Interviewer: The target is rRNA maturation RNase YbeY from the PVC group.

Target sequence: MNEERLVKVPVSVEGALPKVFGLNRTALKAAASFFASCSCARVGNPVWHEVVIHLVDDAGSDETHRAIMGIEGATDVVTQAYDSIPPETQGLYGELFVNTDQALRAAPKRNGWSVAKELLLYVAHGMDHLSGADDRTEDEYRAMRRRELAWIRAYFG

Starting minibinder: SESLRLFTDALEKTARAPKSLEHIEFQIERILKAYLKKLRRAGVDDDEFNAAIAAYERVYASL

Modelled complex:
Amino acid sequence: MNEERLVKVPVSVEGALPKVFGLNRTALKAAASFFASCSCARVGNPVWHEVVIHLVDDAGSDETHRAIMGIEGATDVVTQAYDSIPPETQGLYGELFVNTDQALRAAPKRNGWSVAKELLLYVAHGMDHLSGADDRTEDEYRAMRRRELAWIRAYFG
Amino acid sequence: SESLRLFTDALEKTARAPKSLEHIEFQIERILKAYLKKLRRAGVDDDEFNAAIAAYERVYASL
Repeated sequence: MNEERLVKVPVSVEGALPKVFGLNRTALKAAASFFASCSCARVGNPVWHEVVIHLVDDAGSDETHRAIMGIEGATDVVTQAYDSIPPETQGLYGELFVNTDQALRAAPKRNGWSVAKELLLYVAHGMDHLSGADDRTEDEYRAMRRRELAWIRAYFG
Repeated sequence: SESLRLFTDALEKTARAPKSLEHIEFQIERILKAYLKKLRRAGVDDDEFNAAIAAYERVYASL
């Protein structure tokens, strides 16, 4: 985790956020921006013009998982990035597709976790991937999870 | 117009990628939506919106 200088990453949130999460869009956007900043700091703060979080259900997750990654089945979060859209000619644009149905299913299976914490973990995990992190190995998976949880603790205390 | 040309080039490049039809269709739609969002923020007139949509439709039809 880079802690000394954080550059703000603009984040927007689209899609339905069920009230059961107990988390409003402003709070989600602010936390997500912090996670994106932490992720970018790991790799020298590349310029991100915007990262959009799309809150999706299982059907939306399955569609994006297939279309982006070629993998069938809903998942927790799918992430992609591409070059800036005109008129910008430099920098990056990112999208996260975060599955709210999966968060609702998974959180009760974890001792002491709220559905809000599970959703925030999916967002942090997606932002972790934006810096190029990949969980191809067990060690990579554990390292990613450790720092993602640390980001959540640092933001919320 | 320069922005429209660059946008159209991005769509065409994406359409030529060695990827599945499902991937290509998804990606050109994402590029369109991102561009339209920028146009809304810039406050451009309907002609620019319609030109962007027309470019998207031409590329989509070519798939």

Designer: Every structure and outcome here is computed by a prediction model, and no binding has been measured.

Interviewer: The first variant carries Leu6Ile, Glu22Tyr and Arg30Asp. What do the original residues touch?

Designer: On the target, Leu6 rests against Pro86, Glu22 contacts Ala67 and forms a salt bridge with Arg66, and Arg30 hydrogen-bonds to His54 and pairs with Glu95. Predicted affinity is far lower than for the starting design, with no reliable placement of the binder. Aspartate may repel Glu95, but the mutations cannot be judged separately.

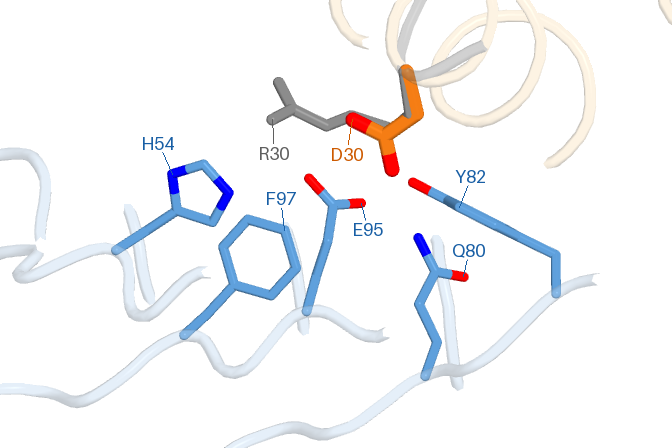
Arg30Asp overlaid on the earlier pose near target His54 and Glu95, with the old side chain gray, the new one orange and target residues blue. Throughout, dashed lines are the polar contacts of just the one model drawn; the discussion ignores those that don't recur across predictions.

Interviewer: What about Arg30Ile alone?

Designer: Replacing that partner of the target's His54 and Glu95 is predicted to be very damaging, and no convincing complex emerges. Isoleucine has neither charge nor a side-chain hydrogen-bond donor, so it probably leaves Glu95 unsatisfied.

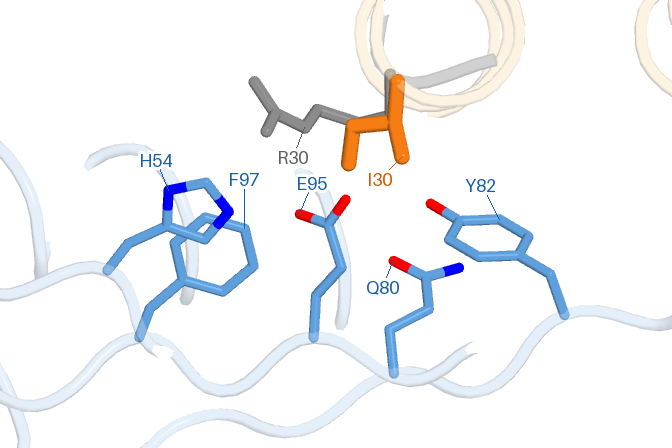
Arg30Ile beside target His54, Glu95 and Phe97.

Interviewer: And Leu6Met, Arg30Asn, Tyr35Phe and Lys37Glu together?

Designer: Besides the Leu6 and Arg30 contacts, this involves Tyr35, lying against target Ile85 and Pro86, and Lys37, which bonds to target Ser12, Glu14 and Glu50. Predicted binding is much weaker and the pose is uncertain. Asparagine may be too short to reach Glu95, and Glu37 would face like charges.

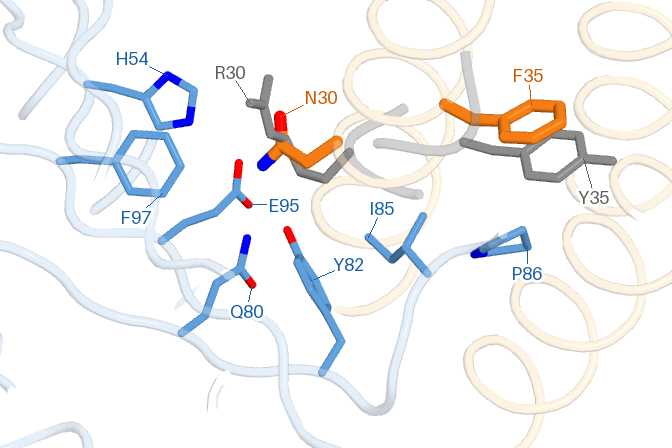
Arg30Asn and Tyr35Phe with target His54, Ile85, Pro86 and Glu95.

Interviewer: How does Glu22Asn with Arg30Val and Ile31Trp fare?

Designer: Glu22 and Arg30 hold their salt bridges, while Ile31 only grazes target Ile85. The variant is predicted to bind far more weakly, without a dependable pose. Neither salt bridge can form, which could explain it regardless of the tryptophan.

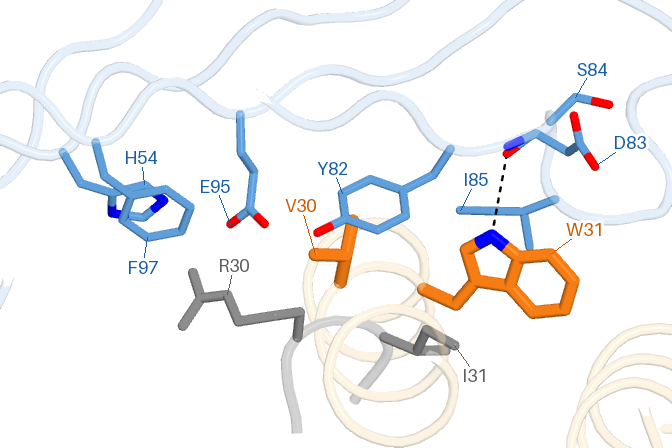
Arg30Val and Ile31Trp near target Tyr82, Ile85 and Glu95.

Interviewer: Suppose we combine Glu22Gln, Arg30Leu, Ile31Phe and Lys37Phe?

Designer: That alters the light touch on target Ile85 and the ionic links to Arg66, Glu95, Glu14 and Glu50. The combination is predicted to be very harmful, and the binder finds no trustworthy position. Neutralizing so many charged partners is a plausible cause. The starting design remains the incumbent.

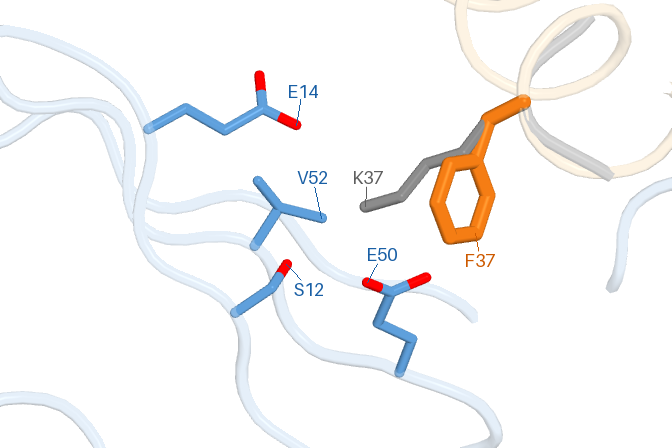
Lys37Phe superimposed on the earlier pose beside target Ser12, Glu14 and Glu50.

Interviewer: What happens with Gln27Leu?

Designer: Gln27, on the binder's second helix, hydrogen-bonds to target Gln80. With leucine, predicted affinity is much higher, making this the incumbent. Leu27 nestles against target Gln80 and Tyr82. The binder's His23 shifts its backbone hydrogen bond from target Ala67 to Ile68 and also bonds to Gln80, while Lys38 loses its salt bridge to target Glu88. Leucine likely adds nonpolar packing while histidine takes over as Gln80's polar partner.

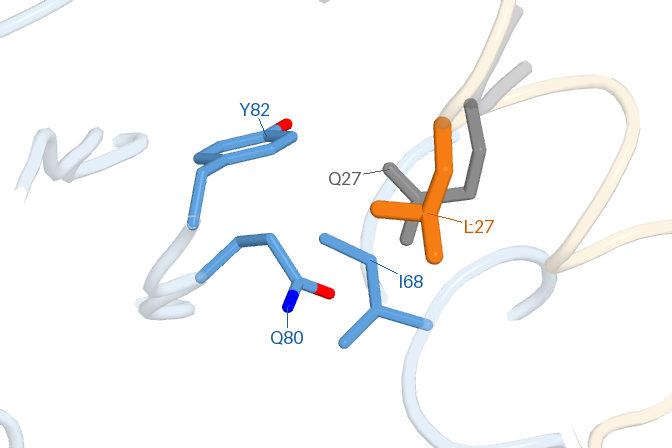
Gln27Leu among target Ile68, Gln80 and Tyr82.

Interviewer: Does Lys38Phe change anything?

Designer: In the incumbent, Lys38 lies along Ile85 and Pro87 of a target loop. The mutation is predicted to be strongly damaging here. Phe38 touches only Pro87. Binder Phe7 and Ala10 gain contact with target Pro86, but Ala34 leaves target Tyr93 and Lys37 loses Glu50. In this setting, the ring seems to unseat its neighbors.

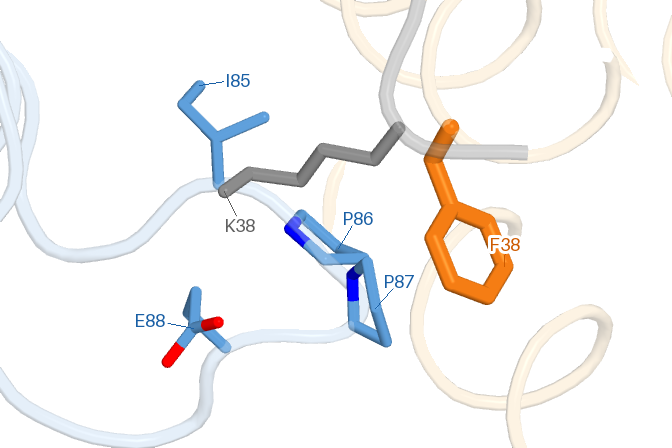
Lys38Phe beside target Ile85, Pro86, Pro87 and Glu88.

Interviewer: And Lys37Glu by itself?

Designer: Lys37 forms salt bridges with Glu14 and Glu50 on the target's strands. Reversing its charge gives lower predicted affinity. Glu37 makes no lasting contact, consistent with an acidic patch that favors a positive partner.

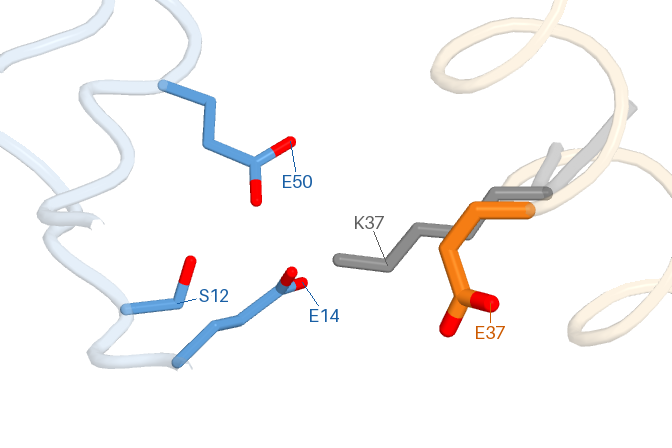
Lys37Glu with target Ser12, Glu14 and Glu50.

Interviewer: What do Thr8Ile, Asp45Ser and Phe49Leu do?

Designer: These sit in the binder's first helix, a loop and the third helix, and none steadily touches the target. Together they are predicted to be helpful, and all are carried forward. The new residues also stay off the target, so contacts don't explain the gain. An effect on the binder's own fold is possible.

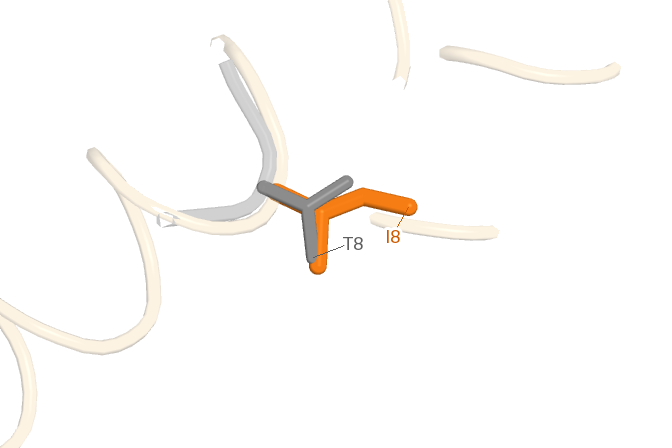
Thr8Ile, with no target residue near enough to draw.

Interviewer: How about His23Tyr, Phe26Ile, Leu27Gly and Tyr35Arg?

Designer: His23 bonds to target Ile68 and Gln80, and Phe26 sits among target Thr64, Ala67, Ile68 and Phe97. Leu27 covers Gln80 and Tyr82, and Tyr35 meets Pro86. Predicted binding is far weaker than the incumbent's, with no credible docking. Smaller residues at 26 and 27 probably hollow out the interface, and glycine can destabilize a helix, though no mutation is isolated.

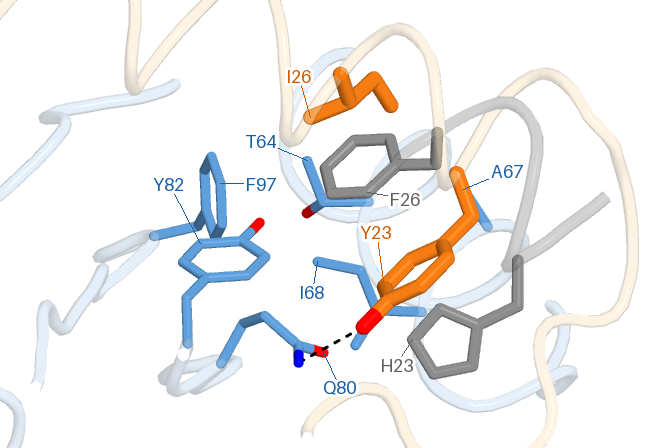
His23Tyr and Phe26Ile near target Ala67, Ile68, Gln80 and Phe97.

Interviewer: And Ser3Phe with His23Gln and Tyr35Ile?

Designer: Ser3 brushes target Pro86 and Pro87, while His23 and Tyr35 make the contacts just described. This variant is predicted to bind much more weakly. Phe3 has no stable contact, Ile35 keeps Pro86, and Gln23 touches only Ala67, without histidine's hydrogen bonds. Despite some gains elsewhere, binder Glu22 loses its packing against target Arg66 and Ala67, and Ala34 leaves Ile85. The lost histidine bonds may well contribute.

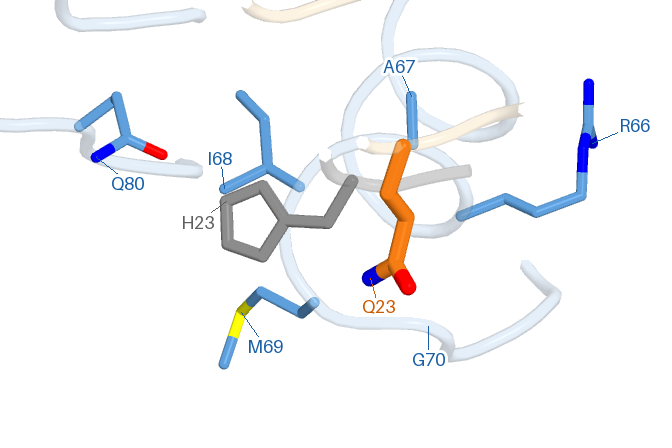
His23Gln beside target Ala67, Ile68 and Gln80.

Interviewer: What does Ala10Gln do?

Designer: Ala10, in the first helix, has no consistent target contact. The mutation is predicted to be tolerated, leaving affinity about the same, so the incumbent stays. Gln10 hydrogen-bonds to the backbone of target Ser84, and binder Arg41 gains a salt bridge with target Glu50. Such bonds may merely replace bonds to water.

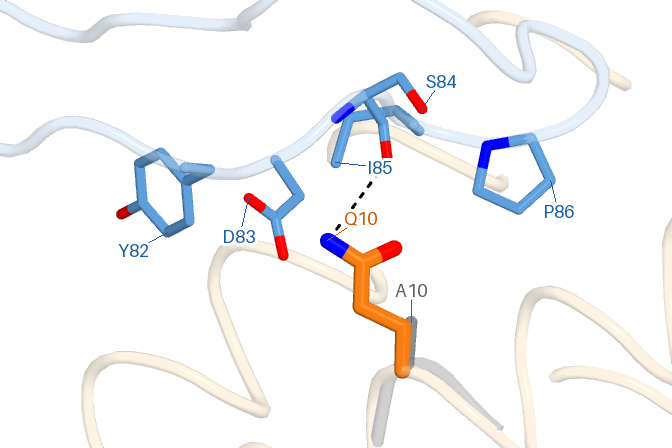
Ala10Gln near target Asp83, Ser84 and Ile85.

Interviewer: What if Ala10Gln comes with Arg30His, Lys38Phe and Ser62Ala?

Designer: Ala10 and Ser62 are clear of the target. Arg30 bonds to its His54 and Glu95 and leans on Tyr82 and Phe97, while Lys38 meets Ile85 and Pro87. The set is predicted to be advantageous and becomes the incumbent. His30 hydrogen-bonds to Glu95 and lies against Phe97, and Phe38 now settles among target His49, Ile85 and Tyr93. Gln10 again reaches Ser84, and Ala62 stays away. Binder Ser3 gains target Pro87 and Arg41 gains Glu50, while Ile31 loses Ile85.

Interviewer: How does that square with the earlier mutations at 30 and 38?

Designer: Histidine preserves a polar link to Glu95 while offering a flat ring for packing, which may set it apart. Phe38 finds different neighbors in this changed background, so its value appears to depend on context. No single mutation can take the credit.

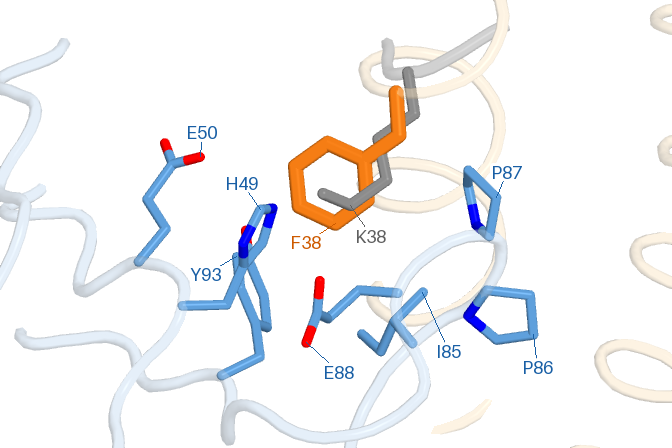
Lys38Phe among target His49, Ile85 and Tyr93.

Interviewer: What follows from Phe7Gln, Phe26Gln and Phe38Leu?

Designer: Phe7 skims target Pro86, Phe26 occupies the site by Ile68 and Phe97, and Phe38 the one by His49 and Tyr93. Predicted affinity is far lower, and the complex cannot be modelled with confidence. A polar residue in the largely hydrophobic site at 26 is one suspect, and reduced packing at 38 is another.

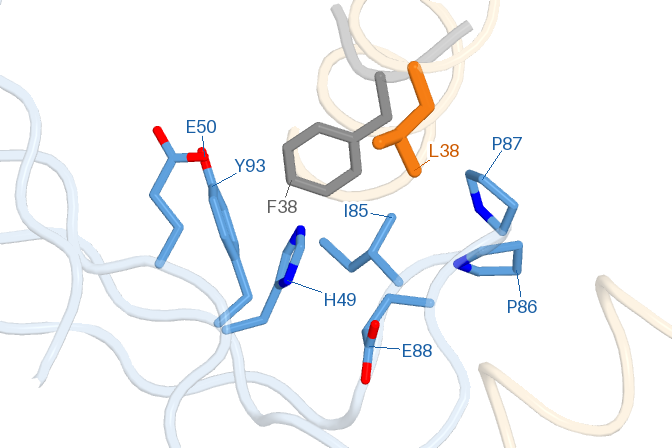
Phe38Leu placed on the earlier pose near target His49, Ile85 and Tyr93.

Interviewer: And Glu22Gln, Phe26Met and Phe38Lys?

Designer: These replace the salt-bridge partner of target Arg66 and those same rings at 26 and 38. The result is predicted to be very harmful. Gln22 keeps only Ala67, and Met26 retains Thr64, Ala67 and Ile68 but misses Phe97. Lys38 touches Ile85 and bonds to Glu88 and Tyr93, yet binder Ala34 loses Ile85 and Tyr93. The new polar bonds apparently cannot offset the lost packing and Arg66 pairing.

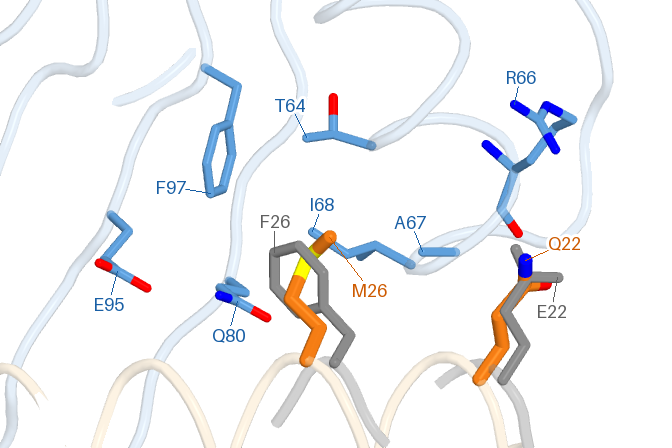
Phe26Met and Glu22Gln with target Arg66, Ala67, Ile68 and Phe97.

Interviewer: What about Phe7Val, Glu22Asp, Ala34Leu and Arg41Met?

Designer: Phe7 is at the edge of target Pro86 and Glu22 pairs with Arg66. Ala34 fits against target Ile85 and Tyr93, and Arg41 pairs with Glu50. Predicted binding is much weaker, with no well-defined pose. Leucine may crowd the space alanine fits, and methionine cannot form a salt bridge, but their effects are inseparable from the others.

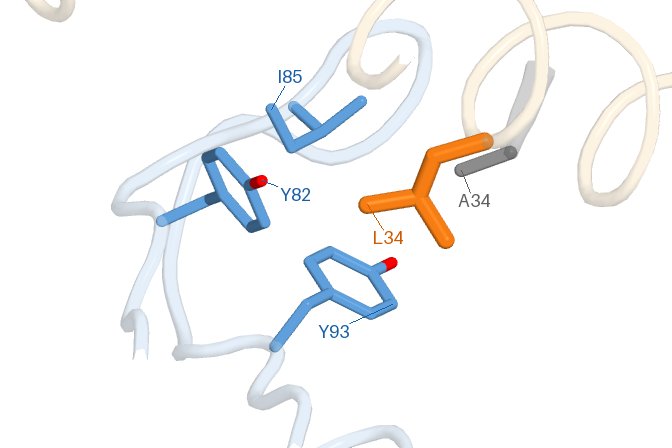
Ala34Leu beside target Tyr82, Ile85 and Tyr93.

Interviewer: And Leu6Phe?

Designer: Leu6 rests on target Pro86. With phenylalanine, the binder is predicted to bind far more weakly. Phe6 still touches Pro86, so the contacts don't account for the drop. The larger ring might disturb how the binder's helices pack.

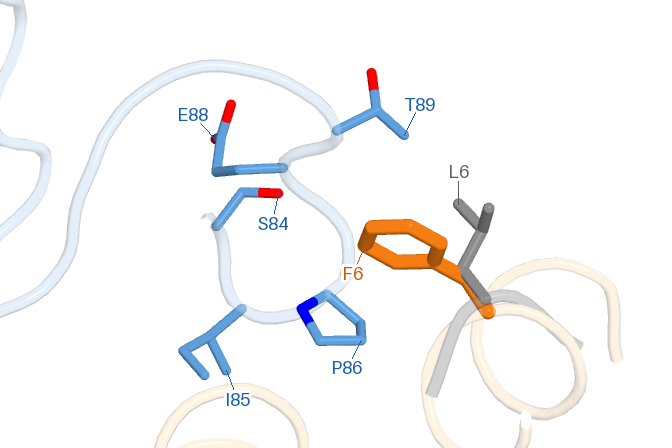
Leu6Phe near target Ile85, Pro86 and Glu88.

Interviewer: Which design comes out best overall?

Designer: The one carrying Thr8Ile, Ala10Gln, Gln27Leu, Arg30His, Lys38Phe, Asp45Ser, Phe49Leu and Ser62Ala. Its predicted affinity is far higher than the starting design's, and its interface is confidently modelled.

Final sequence: SESLRLFIDQLEKTARAPKSLEHIEFLIEHILKAYLKFLRRAGVSDDELNAAIAAYERVYAAL

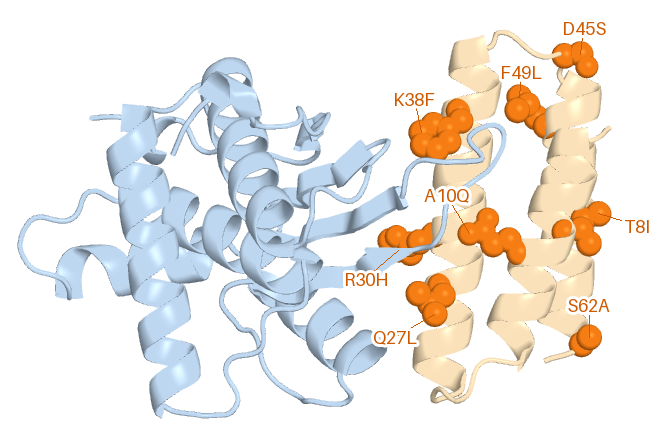
The final complex, with the target pale blue, the binder pale orange and side chains that differ from the start as orange spheres.

Interviewer: So what does this target want from a binder?

Designer: The predictions favor an interface carried by the second helix, with a hydrophobic center and complementary charges at its ends. Binder Phe26 covers target Ile68 and Phe97, and leucine is preferred to glutamine at 27, against Gln80 and Tyr82. His23 supplies hydrogen bonds to Ile68 and Gln80. Position 30 appears to need a side chain that can hydrogen-bond to Glu95, as arginine and histidine do. Glu22 faces the target's Arg66, while Lys37 and Arg41 serve its acidic patch around Glu50.

Around the target's Ile85 and Pro86, they favor small Ala34, aromatic Tyr35 and Leu6, with phenylalanine at 38 only where it can settle against His49 and Tyr93. The clearest things to avoid are isoleucine at 30, glutamate at 37 and phenylalanine at 6. Replacing Glu22, His23 or Phe26, or enlarging Ala34, also looks unfavorable, though that evidence comes only from combined mutations.